# Redesigning a two-helix minibinder for a plant pectinesterase inhibitor domain

The target is a pectinesterase inhibitor domain-containing protein from Pentapetalae, a large group of flowering plants.

Target sequence: MKYPKPLIYSYLCLLSLFFYSSLPSDLVHQTCQKLADSDPKLKYDFCVAGLESDPKSPTASLKELGAISVMQTISNATYLQSYIFNLLEDIRFDPYSKACLKDCLELYSDATDTLRVALDHFNTKHYSDAKQGFSSAMDASDTCEEGFMEKKGEASPLTKEDDSFFQLCAMDLAFGTILER

Starting binder sequence: MSPREKRRRRIRRRAVKMSARLERLRHDYGRDDERVRRLEHLLRSALNYFRRQFPGNEDDERRVRELERAI

Computed backbone of the complex, before any changes:
Amino acid sequence: MKYPKPLIYSYLCLLSLFFYSSLPSDLVHQTCQKLADSDPKLKYDFCVAGLESDPKSPTASLKELGAISVMQTISNATYLQSYIFNLLEDIRFDPYSKACLKDCLELYSDATDTLRVALDHFNTKHYSDAKQGFSSAMDASDTCEEGFMEKKGEASPLTKEDDSFFQLCAMDLAFGTILER
Amino acid sequence: MSPREKRRRRIRRRAVKMSARLERLRHDYGRDDERVRRLEHLLRSALNYFRRQFPGNEDDERRVRELERAI
């Protein structure tokens, strides 16, 4: 007498695997879950919200999702330059904070250039070189925050923005790692 | 000046600034302070990236070794 079950469970398992691999929204969630599991600094909800904000993400391949992530990181660094420039126009910041803001502006300008070079590496499948750029850009957010924390009693006006940029770079690094294999 | 040369000078200049900050923080807080150790890591990371991206310049290589030795 043959085992008549679990034939139904086998089909459901196969359909589940097919369903995950063929659905665009599943790839974003699967990818963000994998990234968040491998890097405790990367937040799943941040990853999903970021990727789903791009209308191309539902039909993107893994490599295309990675490129979307890097382009979002570049846009965020560009936005941060404008944001910090406007903060420098604000007369309420003391001289120390203004010096820190000027340093942060330079850091994010450098990060934008670094990320554009890294994107070229990413698009040509030179993932190791791309990851070097993503890591260098990620350091901009930490270096910016470190400047404010150097002086006791100084509060960073950029902590949320620096954390968001850090998360975007963490996503880029994780895509590079997945695709490098 | 080319975009690549502008980027090289900017990254190098930032590393020099970070080194000066590191010496100041060490004086103020000591070598075991968490802020000092974080800046050491960030500076080392910046120098490694610079060396990989802009190889072959003897003056840069000498300068990078000087900055690394100070860490």

Everything that follows, structures and effects alike, was computed by a structure prediction model and its interface score; nothing was measured.

Step 1. We begin on the binder's second helix, with p.Arg38Lys and p.Ser45His made together. Predicted affinity increased greatly, and the pair became the running best. Arg38 had formed salt bridges with the target's Asp142 and Glu146; Lys38 kept the one to Asp142 and packed against both acids. Ser45 had only a hydrogen bond to the target's Asp139, whereas His45 hydrogen-bonded to Ser135 and Asp139 and packed on both. The larger, aromatic histidine probably offered more contact surface than serine, though the two mutations were not tested apart.

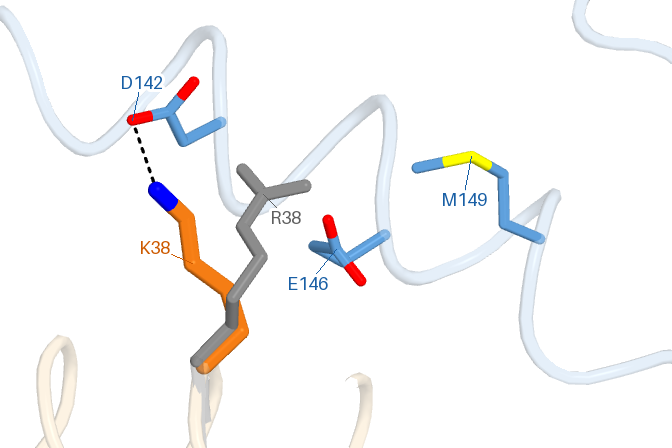
Close-up of p.Arg38Lys, with the old side chain in gray, the new one in orange and the target's Asp142, Glu146 and Met149 in blue. Here and below, any dashes link polar atoms that lie close in one sampled model; a bond that most other predictions lack is treated as absent in the text.

Step 2. The next set was p.Arg10Asp on the first helix, with p.Leu42Pro and p.Tyr49Met on the second. It was predicted to be strongly deleterious, so the running best stayed put. There, Arg10 paired with the target's Asp110 and Asp113, Leu42 packed on Asp139, Asp142 and Thr143, and Tyr49 lay against Gln132, Gly133 and Ser136. The model could not place the triple mutant reliably, so no new contacts can be read. A likely reason is that Asp10 would bring negative charge towards two acids, while proline is a poor fit inside a helix; the shares cannot be separated.

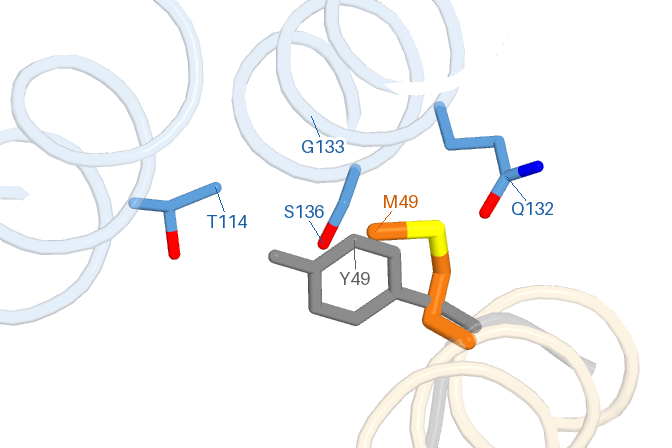
Close-up of p.Tyr49Met laid onto the earlier design's pose, with the target's Thr114, Gln132, Gly133 and Ser136.

Step 3. Now p.Lys17Arg and p.Tyr29Trp on the first helix, plus p.Arg52Ala on the second. This was expected to be a much weaker binder, and it was dropped. Arg17 preserved the salt bridge that Lys17 had made to the target's Glu106. Tyr29, however, had used its side chain to hydrogen-bond to the backbone of the target's Glu150, and Trp29 only grazed that residue. Ala52 likewise kept just a light touch on Gln132, where Arg52 had packed. Alanine's small size may explain that last loss, but the contacts do not account for so large a drop.

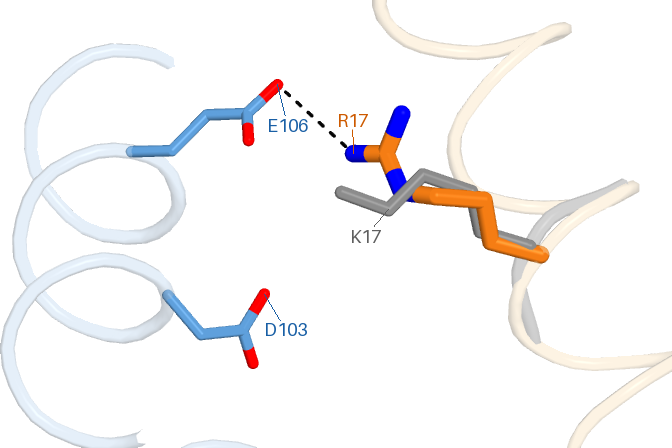
Close-up of p.Lys17Arg, with the target's Asp103 and Glu106.

Step 4. Three basic residues changed at once: p.Lys17Leu and p.Arg21Val on the first helix, p.Arg35Asp on the second. The modelled interface deteriorated badly, and the running best was unchanged. In it, Lys17 was salt-bridged to the target's Glu106 and Arg21 to Glu150, while Arg35 lightly touched Glu146, Met149 and Glu150. The mutant had no dependable pose. Losing positive charge opposite an acidic surface is a plausible cause, but the set does not say which position mattered most.

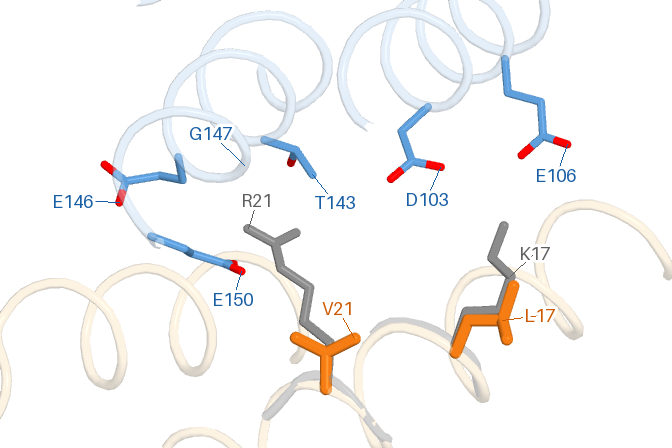
Close-up of p.Arg21Val and p.Lys17Leu laid onto the earlier design's pose, with the target's Asp103, Glu106, Thr143, Glu146, Gly147 and Glu150.

Step 5. All on the first helix this time: p.Arg7Gln, p.Arg14Asp and p.Leu25Glu. A large predicted loss followed, and none was carried forward. Arg7 had hydrogen-bonded to the target's Thr114 and packed on Val117; Arg14 had packed on Leu107 and paired with Asp110; Leu25 had rested on Glu150. With the mutant's placement uncertain, its replacement contacts are unknown. Two of the new side chains were acids next to target acids, so charge repulsion may have contributed.

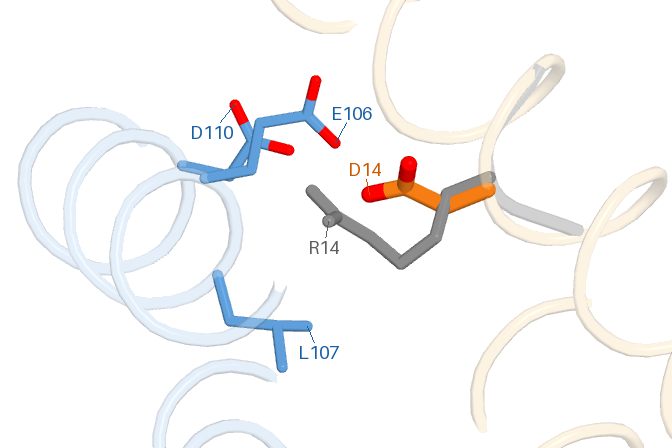
Close-up of p.Arg14Asp laid onto the earlier design's pose, with the target's Glu106, Leu107 and Asp110.

Step 6. Position 25 came up again, as p.Leu25Arg, along with p.Lys38Gln on the second helix. Together they were predicted to be highly deleterious, and the running best held. Leu25 packed on the target's Glu150; Lys38 packed on Asp142 and Glu146 and was salt-bridged to Asp142. No trustworthy pose emerged for the pair. Glutamine is uncharged and cannot replace that salt bridge, which may be part of the answer. Arg25 would carry a charge opposite to Glu150's, so charge alone gives no reason to blame it.

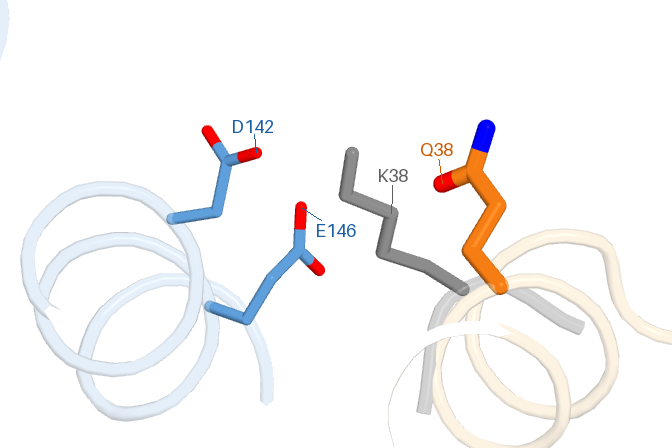
Close-up of p.Lys38Gln laid onto the earlier design's pose, with the target's Asp142 and Glu146.

Step 7. Two quieter-looking mutations on the second helix: p.Leu42Met and p.Gln53His. Predicted affinity decreased sharply, and both were set aside. Leu42 packed on the target's Asp139, Asp142 and Thr143, while Gln53 merely brushed Val117 and Gln132. The mutant complex was not confidently modelled. Methionine is also nonpolar and close to leucine in size, so the known contacts do not explain the scale of the fall.

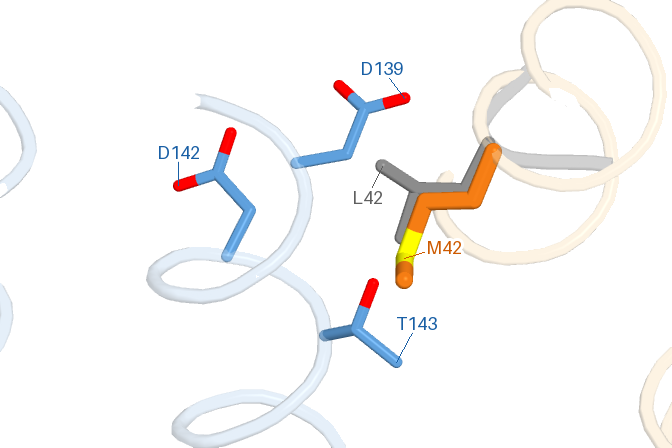
Close-up of p.Leu42Met laid onto the earlier design's pose, with the target's Asp139, Asp142 and Thr143.

Step 8. Here p.Arg7Leu and p.Ile11Leu, on the first helix, were combined with p.Arg51Glu on the second. The modelled interface improved greatly, and this triple mutant became the running best. Leu7 gave up Arg7's contacts with the target's Thr114 and Val117 and packed on Asp113 instead. Leu11 packed on Asp110, where Ile11 had made no steady contact. Residue 51 touched nothing on the target before or after. The new nonpolar packing at 7 and 11 may have helped, but this step alone cannot divide the credit.

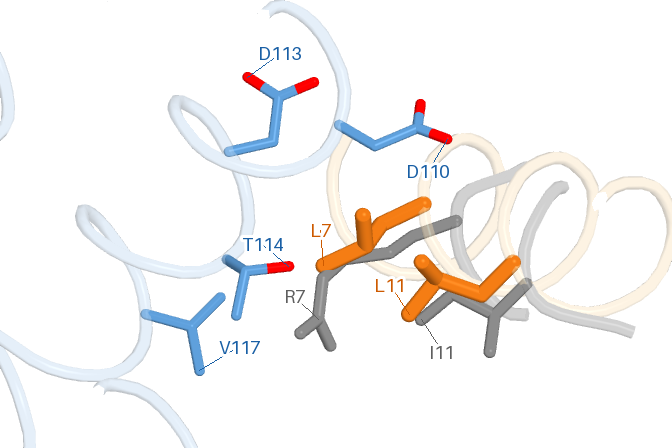
Close-up of p.Arg7Leu and p.Ile11Leu, with the target's Asp110, Asp113, Thr114 and Val117.

Step 9. Two conservative mutations on the first helix, p.Arg13Lys and p.Tyr29Phe, went in together. The pair was predicted to be neutral, and the running best kept its Arg13 and Tyr29. Arg13 had a salt bridge to the target's Glu106, and Lys13 had no steady contact. Phe29, lacking tyrosine's hydroxyl, lost the hydrogen bond to the backbone of Glu150 and only skimmed that residue. Perhaps neither contact carried much weight here, or the two effects cancelled.

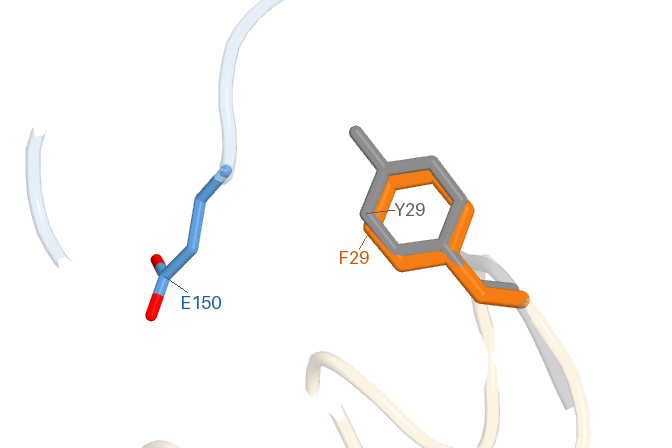
Close-up of p.Tyr29Phe, with the target's Glu150.

Step 10. A single mutation: p.Leu7Lys. It was expected to be a far weaker binder and was not kept. Leu7 packed on the target's Asp113; the lysine version had no confidently predicted pose. Being alone, the mutation isolates the effect: in this background, leucine was strongly favored over lysine. Lysine's charge might seem welcome near Asp113, so the contacts leave the size of the loss unexplained.

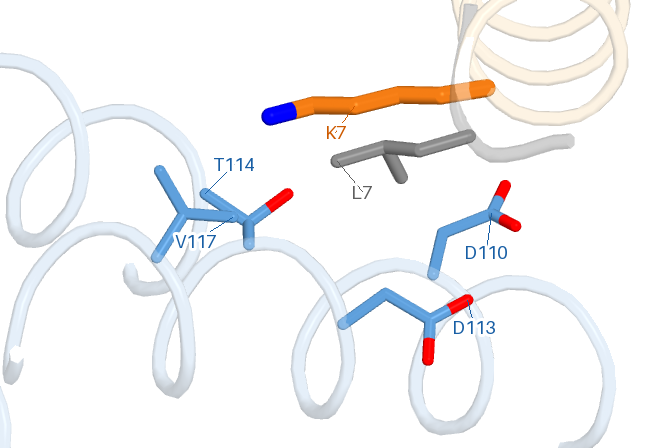
Close-up of p.Leu7Lys, with the target's Asp110, Asp113, Thr114 and Val117.

Step 11. Next, p.Leu25Glu on the first helix was joined by p.His45Asn and p.Ala46Arg on the second. The prediction was a steep loss, leaving the running best as it was. Leu25 packed on the target's Glu150, His45 both packed on and hydrogen-bonded to Ser135 and Asp139, and Ala46 just touched Asp139. The mutant could not be placed with confidence. Glu25 would set one acid against another, a possible contributor, but the three effects remain tangled.

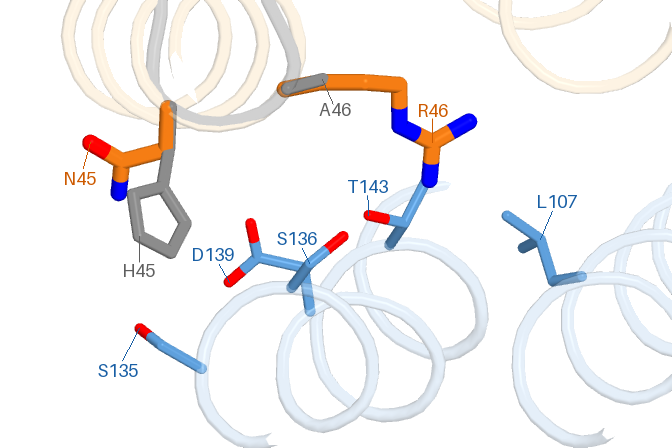
Close-up of p.His45Asn and p.Ala46Arg laid onto the earlier design's pose, with the target's Leu107, Ser135, Ser136, Asp139 and Thr143.

Step 12. Position 11 was then tested alone, with p.Leu11Ile. Predicted affinity decreased, plainly though not drastically, and Leu11 stayed. It had packed on the target's Asp110; Ile11 made only slight contact with Thr114. Both residues are nonpolar, so side-chain shape is the likelier difference. This also isolates a benefit of leucine over isoleucine at 11 in the running best.

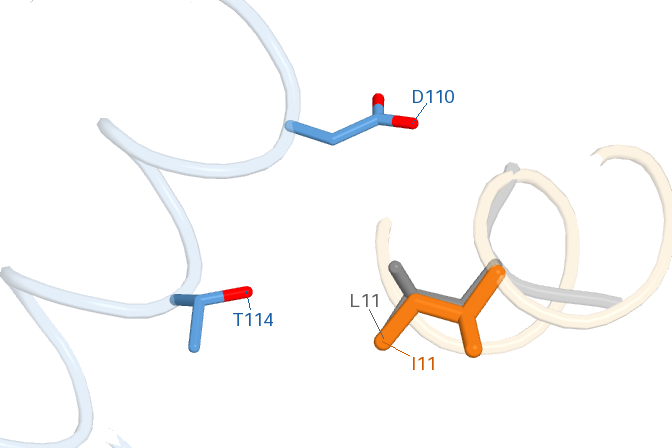
Close-up of p.Leu11Ile, with the target's Asp110 and Thr114.

Step 13. Three second-helix mutations followed: p.Arg35Tyr, p.Lys38His and p.Arg52Gln. The combination was predicted to be severely deleterious and went no further. Arg35 lightly touched the target's Glu146, Met149 and Glu150; Lys38 packed on Asp142 and Glu146 with a salt bridge to Asp142; Arg52 packed on Gln132. No reliable pose replaced them. Reduced positive charge near those acids may have hurt, since histidine is usually less charged than lysine at neutral pH.

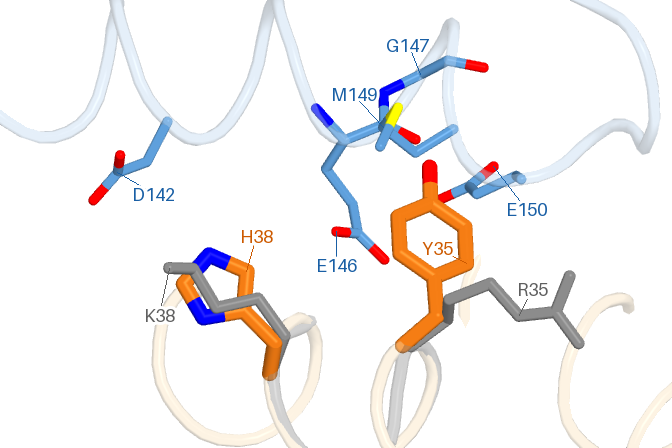
Close-up of p.Lys38His and p.Arg35Tyr laid onto the earlier design's pose, with the target's Asp142, Glu146, Gly147, Met149 and Glu150.

Step 14. Near the start of the first helix came p.Lys6Ser, on its own. It brought a clear predicted gain and became the running best. Neither Lys6 nor Ser6 had a steady contact with the target. Elsewhere, though, the binder's Arg14 gained a salt bridge to the target's Glu106, and Arg21 now packed on Glu150. The benefit looks indirect, and the contacts do not show how residue 6 produced it.

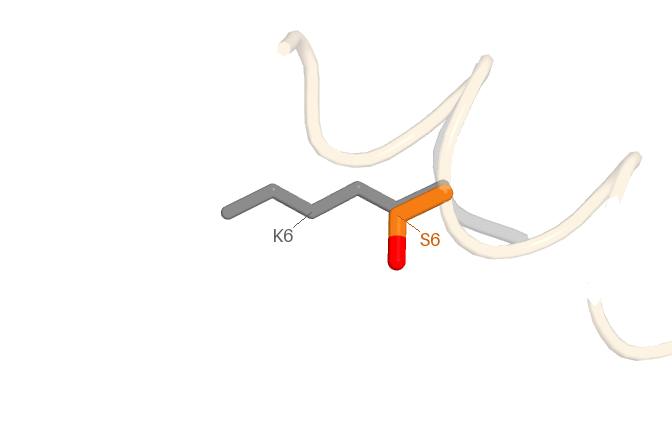
Close-up of p.Lys6Ser, with no target residue close enough to be drawn.

Step 15. Finally for the first helix, p.Arg10Val, p.Arg14Asp and p.Arg21Lys were combined. The modelled interface deteriorated severely, and the running best remained. Arg10 bridged the target's Asp110 and Asp113; Arg14 bridged Asp103 and Glu106 and packed on Glu106 and Leu107; Arg21 packed on and paired with Glu150. The mutant's pose was unreliable. Asp14 would put negative charge among acids, a likely problem, whereas Lys21 at least keeps its positive charge.

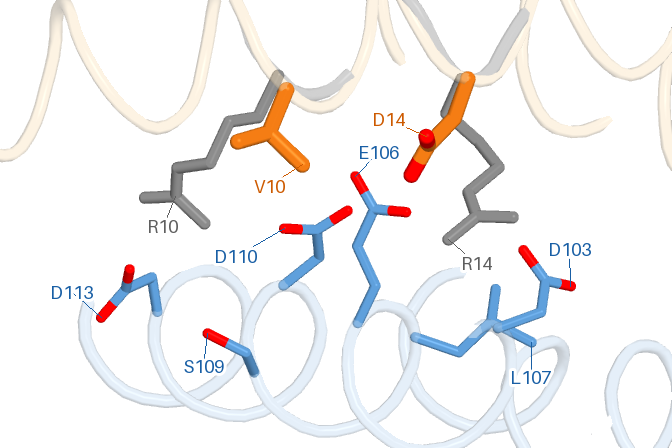
Close-up of p.Arg14Asp and p.Arg10Val laid onto the earlier design's pose, with the target's Asp103, Glu106, Leu107, Ser109, Asp110 and Asp113.

The overall best was therefore the design from step 14, carrying p.Lys6Ser, p.Arg7Leu, p.Ile11Leu, p.Arg38Lys, p.Ser45His and p.Arg51Glu. It is predicted to be a much stronger binder than the start, with a confidently modelled interface.

Final binder sequence: MSPRESLRRRLRRRAVKMSARLERLRHDYGRDDERVRKLEHLLRHALNYFERQFPGNEDDERRVRELERAI

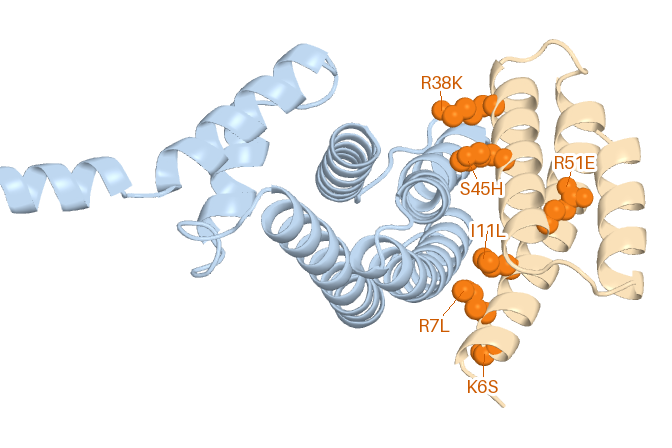
The whole final complex, with the target in pale blue, the binder in pale orange and the side chains that differ from the start as orange spheres.

What does this target want from a binder? Its site is rich in acids, and the predictions favor a first helix with basic side chains at 10, 14, 17 and 21, facing Asp103, Glu106, Asp110, Asp113 and Glu150. Between them, leucine is favored at 7 and 11; the single mutations to lysine at 7 and isoleucine at 11 both lost. Leucine also looks right at 25, though its replacements were only tried in company. An aromatic residue at 29 suits the model, and tyrosine's hydrogen bond seems dispensable.

On the second helix, the favored set is lysine at 38 near Asp142 and Glu146, leucine at 42, histidine at 45 by Ser135 and Asp139, tyrosine at 49 and arginine at 52. That support is softer, because those positions were always changed in groups. The predictions advise against acids facing the target's acids and proline within a helix. They also suggest checking residues that touch nothing: position 6 mattered without any steady contact.